# Fitting a nanobody to the charges and rings of a cupin

How can one protein grip a surface where positive charges sit beside greasy side chains and exposed backbone? Covering the nonpolar groups is favorable, but any charge or hydrogen-bonding group that loses its water needs a new partner. That was the problem posed by this site on a cupin from Aquificota. All structures and binding outcomes here came from a computational model, and none was measured at the bench.

The target sequence: MAQVVSTQEREFSPLSPTKKVLLNQEGLRSILFCLKEGQRIPLHTSPYRVITLVLSGRGMFFLGSEENSVELKEGDYVFYERQEPHGFYALEDMVVLAFVF

The starting nanobody: AVQLQASGGGFVQPGGSLRLSCAASGFTQPIDNGGWFRQAPGKEREFVSYIDEFGFVKYYEDSVKGRFTISRDNSKNTVYLQMNSLRAEDTATYYCAALVFLVMSDDFEFEIYWGQGTQVTVSS

This is the structural model for those sequences.
Amino acid sequence: MAQVVSTQEREFSPLSPTKKVLLNQEGLRSILFCLKEGQRIPLHTSPYRVITLVLSGRGMFFLGSEENSVELKEGDYVFYERQEPHGFYALEDMVVLAFVF
Amino acid sequence: AVQLQASGGGFVQPGGSLRLSCAASGFTQPIDNGGWFRQAPGKEREFVSYIDEFGFVKYYEDSVKGRFTISRDNSKNTVYLQMNSLRAEDTATYYCAALVFLVMSDDFEFEIYWGQGTQVTVSS
Repeated sequence: MAQVVSTQEREFSPLSPTKKVLLNQEGLRSILFCLKEGQRIPLHTSPYRVITLVLSGRGMFFLGSEENSVELKEGDYVFYERQEPHGFYALEDMVVLAFVF
Repeated sequence: AVQLQASGGGFVQPGGSLRLSCAASGFTQPIDNGGWFRQAPGKEREFVSYIDEFGFVKYYEDSVKGRFTISRDNSKNTVYLQMNSLRAEDTATYYCAALVFLVMSDDFEFEIYWGQGTQVTVSS
């Protein structure tokens, strides 16, 4: 059965990125991240594939290492394979939608 | 046990300076992000300053910009707040907070730990 999910409830925190699970089904999660300028999701790995899509703002997205990064802006996304190290940091206030599958 | 110990508060005249310290113990790694909050009597706890894991990104509440400087020493797992040009409205209990990034096999979480407060009193 289809579910309608909104990304419009965006909450930022001065101490940390916020993380809100929007959809959680077997084999699929969607997660909304809100980051103030300069906040980051540190480099880490996951047993799942990950797509990260910038909904607002811009940031640097790690591609396997912190030394290998690319700037993404609204409308851009990146796909990460299983166990591929990834993370990102905000160059300005940024909203990111992640799909983990 | 994980603990945050805030210290360095005291009495100071307007225009004076204080340096707060937040020493973290019992953690298996340096804290990721550090922060300071303050609470005056009868008021809600408010954000003061934040510093990232590496000390590169720093953020300040507007009322303290240019007067307060946050820093850290990861070899001591300690975060500092240098408070200059203090004003009566800076009088509050100051609380440090630490953010720890926890990676699990299939997810991650941010956990926030709070220290006990240290009193700052600015009065002529």

Residues are numbered sequentially along each chain, without an antibody numbering scheme. At the outset, the binder's third antigen-binding loop, CDR3, laid F101, F108 and F110 across a target patch around I41, P42 and H44. Binder D107 formed salt bridges with target K19 and R29, and binder E109 also paired with K19. CDR2 rested against target G38 and R40, while framework phenylalanines covered target P14 and L15.

Each trial mutated the best binder so far, called the parent sequence, and was compared with it.

## Trial 1: V103→E

With V103→E in CDR3, the modelled interaction became much weaker. The valine had only grazed target H44, yet the variant could not be placed reliably on the target. Losing so light a contact did not explain the drop.

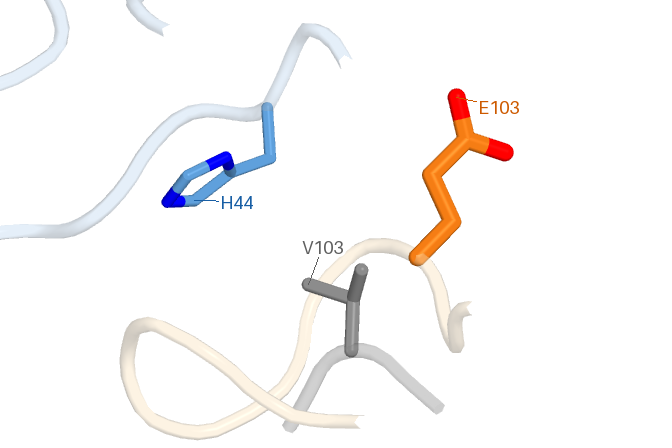
V103→E near target H44, with the old side chain in gray, the new one in orange and the target in blue. Only one of the repeated predictions is pictured each time, with dashes for its possible hydrogen bonds; the description keeps to bonds found in a majority of the models.

## Trial 2: Y50→N/F101→L/F108→I

Y50→N/F101→L/F108→I was predicted to diminish binding sharply. Y50 in CDR2 had been a marginal contact, but binder F101 had covered target I41, P42 and H44, and binder F108 had nestled among target K19, F33, I41 and H44. No dependable pose emerged. Smaller, branched side chains may have been poor substitutes for the flat rings, although no single mutation could be blamed.

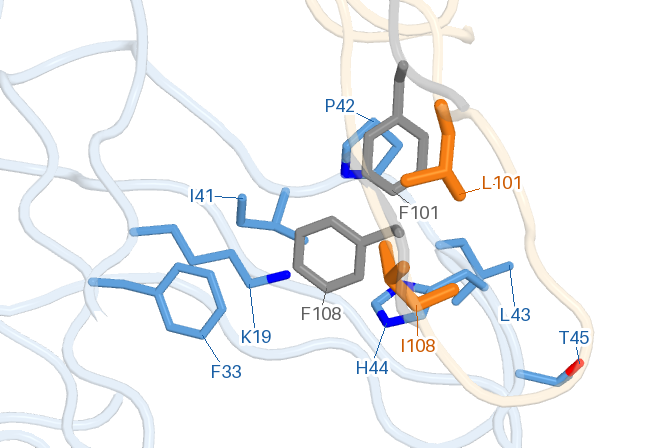
F108→I and F101→L near target K19, F33, I41, P42 and H44.

## Trial 3: E53→H

E53→H in CDR2 strengthened the modelled interaction and entered the parent sequence. The glutamate had merely brushed target R40, whereas histidine lay against it and formed a hydrogen bond. Binder D32 also gained a salt bridge to R40, and binder D52 met target G38 and hydrogen-bonded to target Y89. Position 32 was apparently better placed than 53 to offer the arginine an acid.

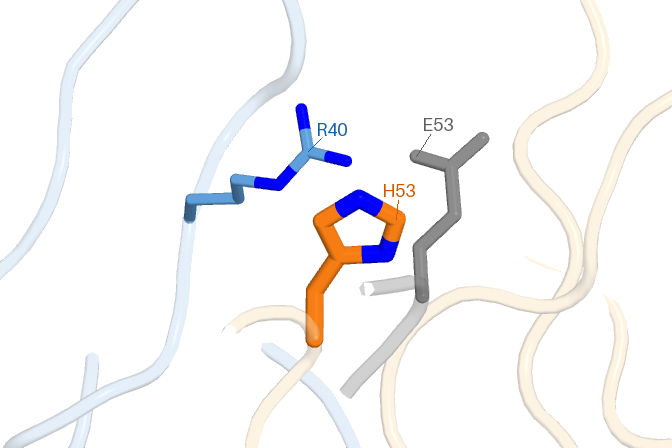
E53→H beside target R40.

## Trial 4: D32→N

Predicted binding fell with D32→N in CDR1. Aspartate had packed and paired with target R40, while asparagine only skimmed R40 and P42. Since the two side chains are similar in size, the missing charge was the likely cause.

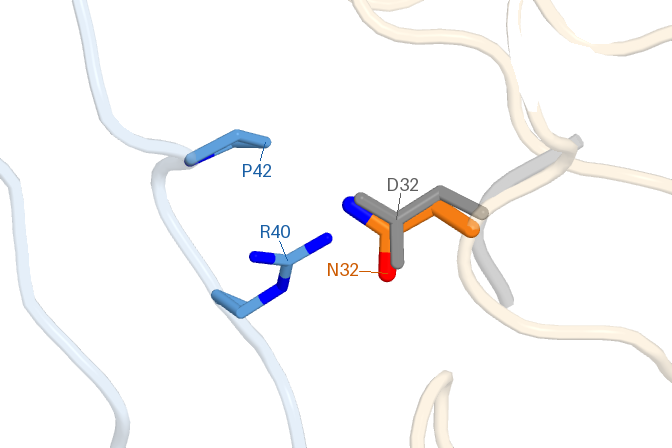
D32→N near target R40 and P42.

## Trial 5: S105→R

S105→R in CDR3 left predicted binding about the same and was not kept. Both side chains made only glancing contact with target P47, suggesting a peripheral position. A new contact between binder Y50 and target P14 brought no evident benefit.

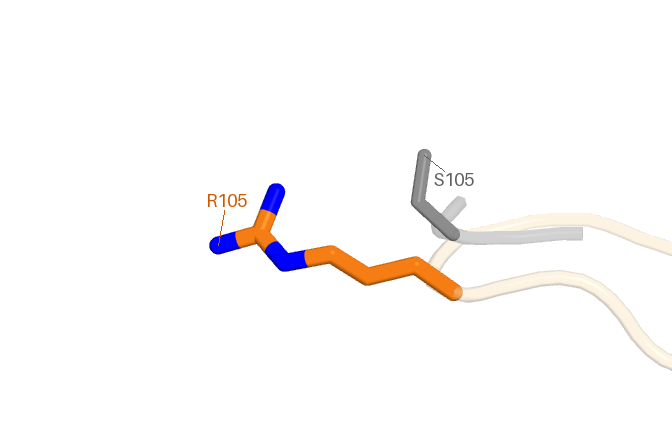
S105→R, with no target residue close enough to be drawn.

## Trial 6: D32→K

The charge reversal D32→K weakened the modelled interaction. Lysine gave up the salt bridge to target R40 and found no stable partner, plausibly because like charges repel. Binder H53 also lost its hydrogen bond to R40, and binder D52 lost its packing against target G38 and its bond to Y89.

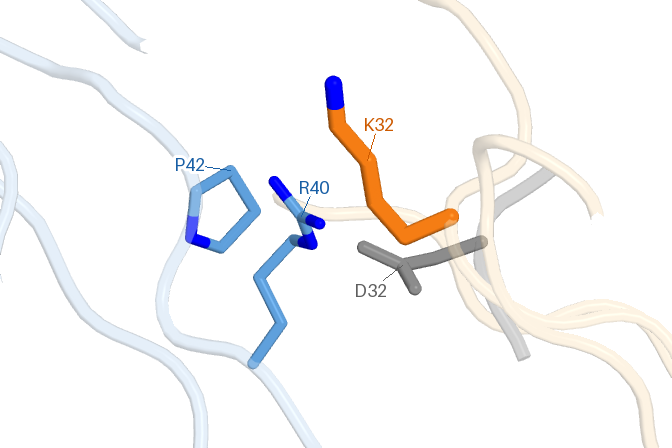
D32→K near target R40 and P42.

## Trial 7: V57→N

V57→N in CDR2 was predicted to diminish binding. Valine had rested on target E37 and G38, and asparagine traded that packing for a hydrogen bond to target Y89. The bond apparently did not repay the lost nonpolar contact.

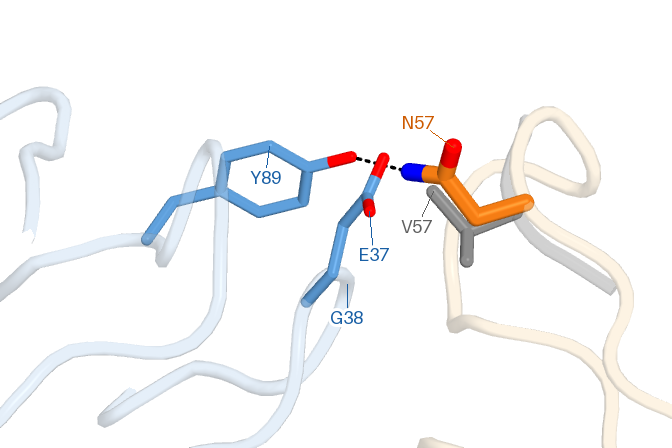
V57→N near target E37, G38 and Y89.

## Trial 8: V57→D

The modelled interaction also got weaker with V57→D. Aspartate made the same trade as asparagine, and binder D52 additionally slipped off target G38. An acid near target E37 may have been unwelcome, but lost packing was the explanation common to both variants.

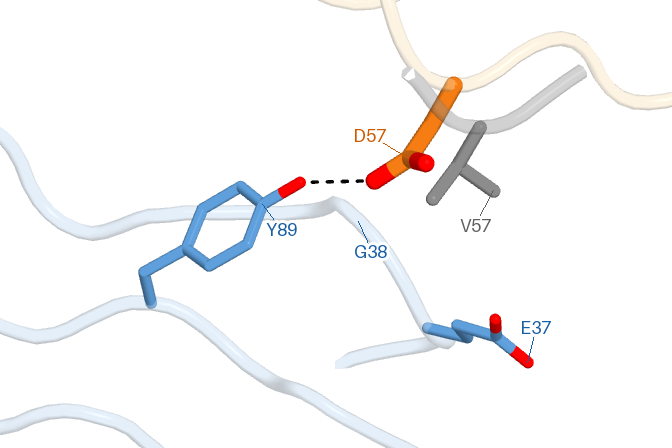
V57→D near target E37, G38 and Y89.

## Trial 9: V57→F

V57→F boosted predicted binding and was carried forward. Phenylalanine preserved the contacts with target E37 and G38 and reached on to Y89 and L91, while binder N33 gained a hydrogen bond to the G38 backbone. Together, the three substitutions suggested that this position rewarded nonpolar coverage.

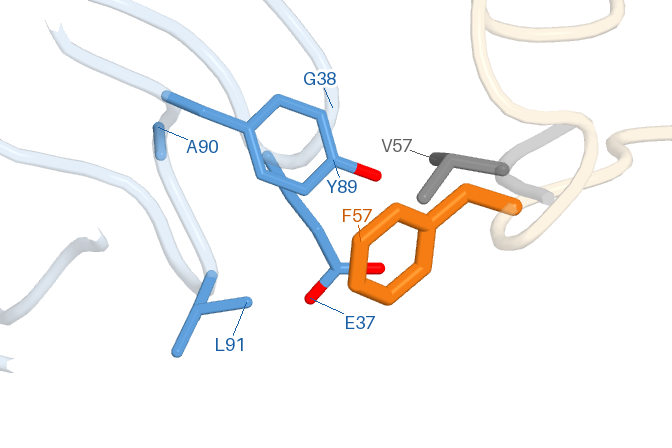
V57→F near target E37, G38, Y89 and L91.

## Trial 10: H53→W/F54→H/F108→T

A far weaker modelled interaction followed H53→W/F54→H/F108→T. Tryptophan still leaned on target R40 but lacked histidine's hydrogen bond. Binder position 54 let go of target R40, E66 and Y89. Threonine at 108 retained only target I41, losing F33, H44 and both the packing and backbone hydrogen bond at K19.

New contacts from binder F47 and Y50 did not compensate. Shrinking the well-surrounded F108 was a plausible cause, but it was not tested alone.

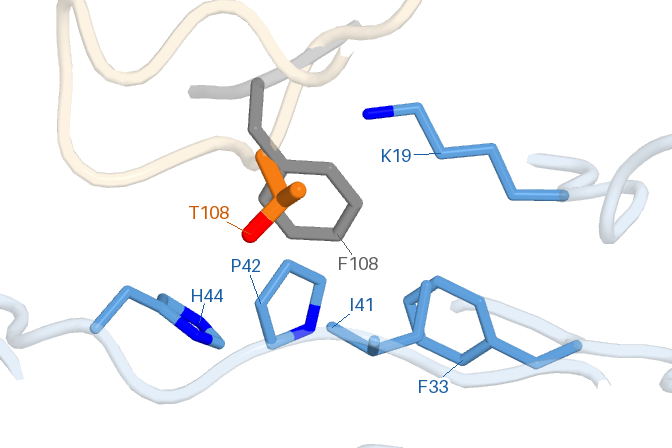
F108→T near target K19, F33, I41, P42 and H44.

## Trial 11: D32→E/V103→E/S105→P

D32→E/V103→E/S105→P was predicted to boost binding, and all three mutations joined the parent sequence. The longer acid at 32 kept the salt bridge to target R40 and also reached P42. Binder E103 lay against target H44 and hydrogen-bonded to the T45 backbone, where valine had held no lasting contact. Binder P105 only grazed target P47.

V103→E alone had been very damaging in trial 1. Perhaps proline shaped the loop to suit the glutamate, or the other accumulated mutations steadied the complex.

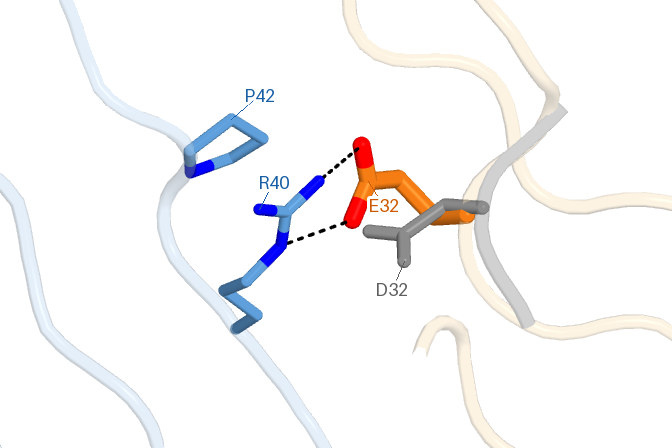
D32→E near target R40 and P42.

## Trial 12: F101→S

F101→S made the modelled interaction much weaker. The ring had covered target P42 and H44, whereas serine scarcely reached P42. Binder E103 also lost its hold on target H44 and T45, so F101 seemed both to bury surface and to support the neighboring loop.

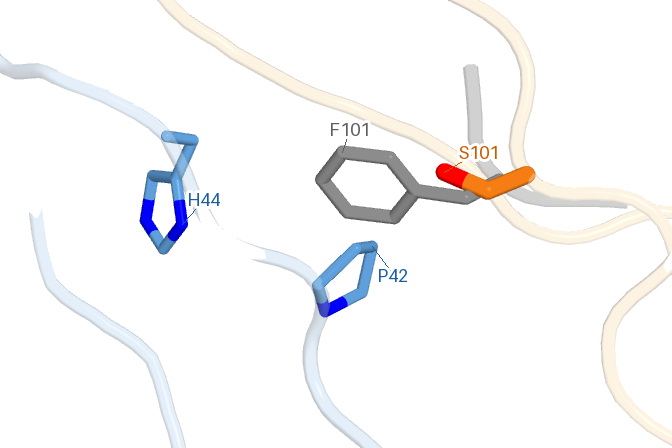
F101→S near target P42 and H44.

## Trial 13: H53→R

Predicted binding hardly moved with H53→R, and the parent sequence kept histidine. Arginine lost the contacts with target R40, and binder D52 lost its bond to target Y89. Meanwhile, binder N33 engaged target L15 and binder F37 met target P14, which may have balanced the losses.

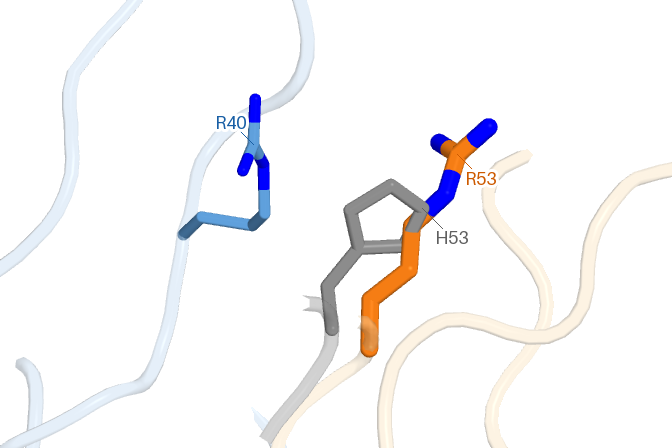
H53→R near target R40.

## Trial 14: D52→N/F54→S/F56→S

The modelled interaction grew stronger with D52→N/F54→S/F56→S, and this CDR2 variant became the parent sequence. Binder N52 kept the hydrogen bond to target Y89 and added one to the G38 backbone; unlike a carboxylate, an amide can donate such bonds. The serines largely surrendered the rings' contacts with target R40 and Y89, and binder F57 left Y89 and L91.

Elsewhere, binder N33 bonded to the target L15 backbone, and binder F47 and Y50 settled on target P14. A less bulky loop may have allowed better seating, though the mutations' separate effects remained unknown.

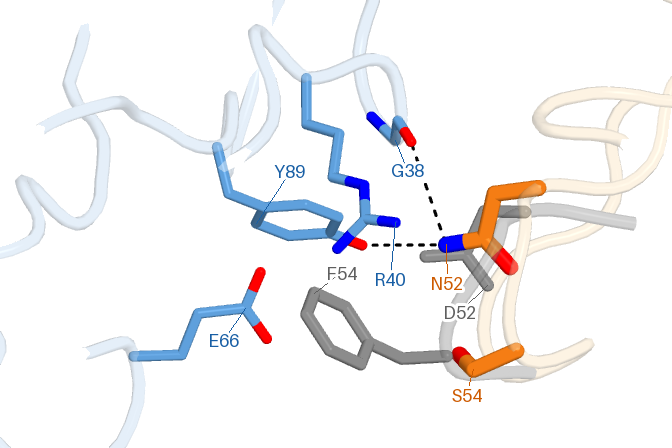
D52→N and F54→S near target G38, R40, E66 and Y89.

## Trial 15: F57→R/F101→D/D106→Y

F57→R/F101→D/D106→Y greatly diminished predicted binding. Binder F57 had covered target E37 and G38, F101 had covered target P42 and H44, and D106 had rested on target P47 and Y48. The variant had no reliable pose to inspect. Given trial 12, losing F101 was a likely contributor.

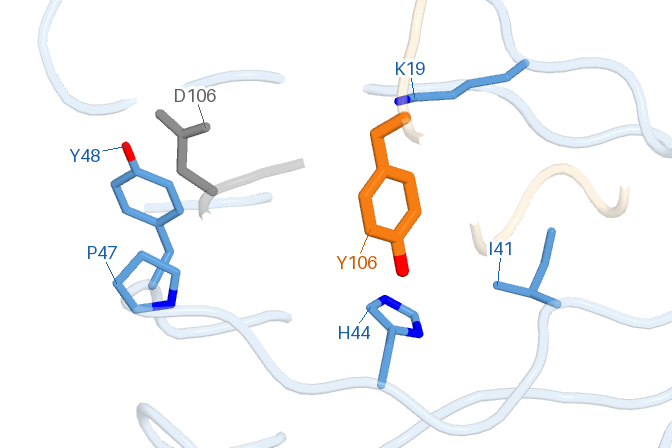
D106→Y near target H44, P47 and Y48, with the variant laid onto the parent sequence's pose.

## Trial 16: E32→Y

With E32→Y, the modelled interaction weakened sharply. Tyrosine kept the contact with target P42 but could not form the salt bridge to R40. Binder H53 stopped packing against that arginine, and binder N52 lost both hydrogen bonds, suggesting that the CDR1 acid helped hold CDR2 in place.

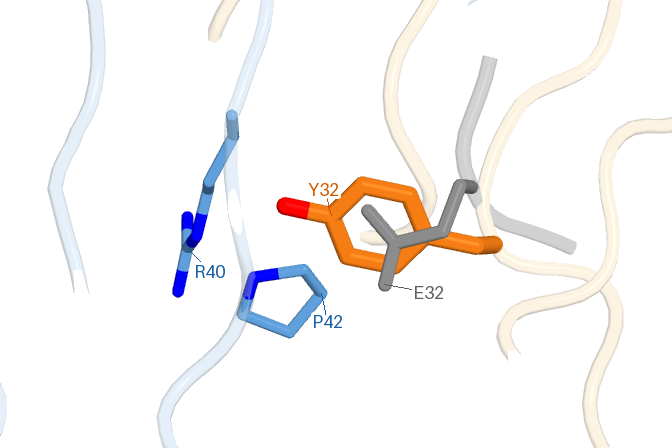
E32→Y near target R40 and P42.

## Trial 17: E32→M

E32→M was predicted to diminish binding. Methionine touched both target R40 and P42, but the salt bridge vanished, as did binder N52's bonds to target G38 and Y89. A flexible chain of similar length apparently replaced glutamate's packing without making up for its charge.

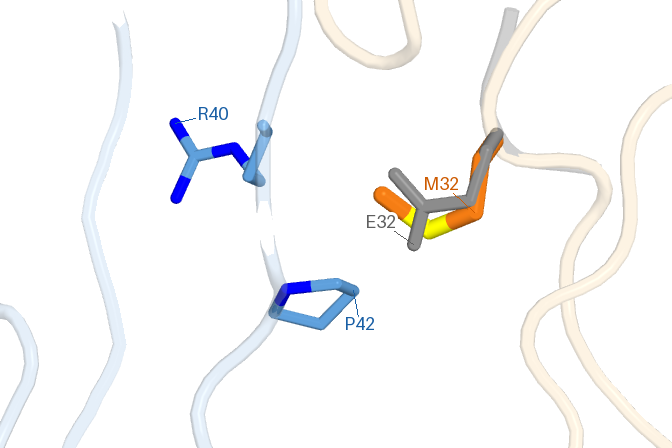
E32→M near target R40 and P42.

## The final design and what the target wants

The best design came from trial 14 and was predicted to bind far more strongly than the starting nanobody. It carried D32→E/D52→N/E53→H/F54→S/F56→S/V57→F/V103→E/S105→P, and its interface was modelled with confidence.

Its sequence: AVQLQASGGGFVQPGGSLRLSCAASGFTQPIENGGWFRQAPGKEREFVSYINHSGSFKYYEDSVKGRFTISRDNSKNTVYLQMNSLRAEDTATYYCAALVFLEMPDDFEFEIYWGQGTQVTVSS

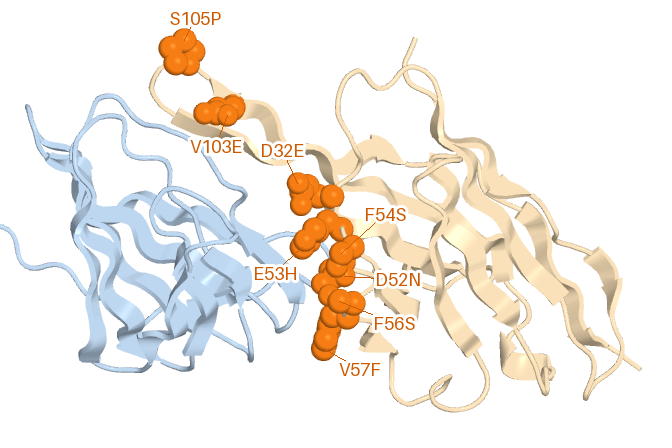
The final complex, with the target in pale blue, the binder in pale orange and the side chains that differ from the start as orange spheres.

The predictions favored an aromatic CDR3 core flanked by acids. Binder F101, F108 and F110 covered the target patch around I41, P42 and H44, while binder D107 and E109 paired with target K19, and D107 also with R29. Of these, only F101 was tested alone. Target R40 called for an acid at binder position 32, where every neutral or positive replacement lowered predicted binding.

In CDR2, the predictions favored phenylalanine at 57 over target E37 and G38, and histidine rather than glutamate at 53, although arginine did about as well as histidine. Binder N52 and E103 offered hydrogen bonds to the target backbone, but each was favored only as part of a combination. The changes to avoid were removing the charge at 32, placing small polar side chains at 57, and stripping the rings from 101 or, probably, 108.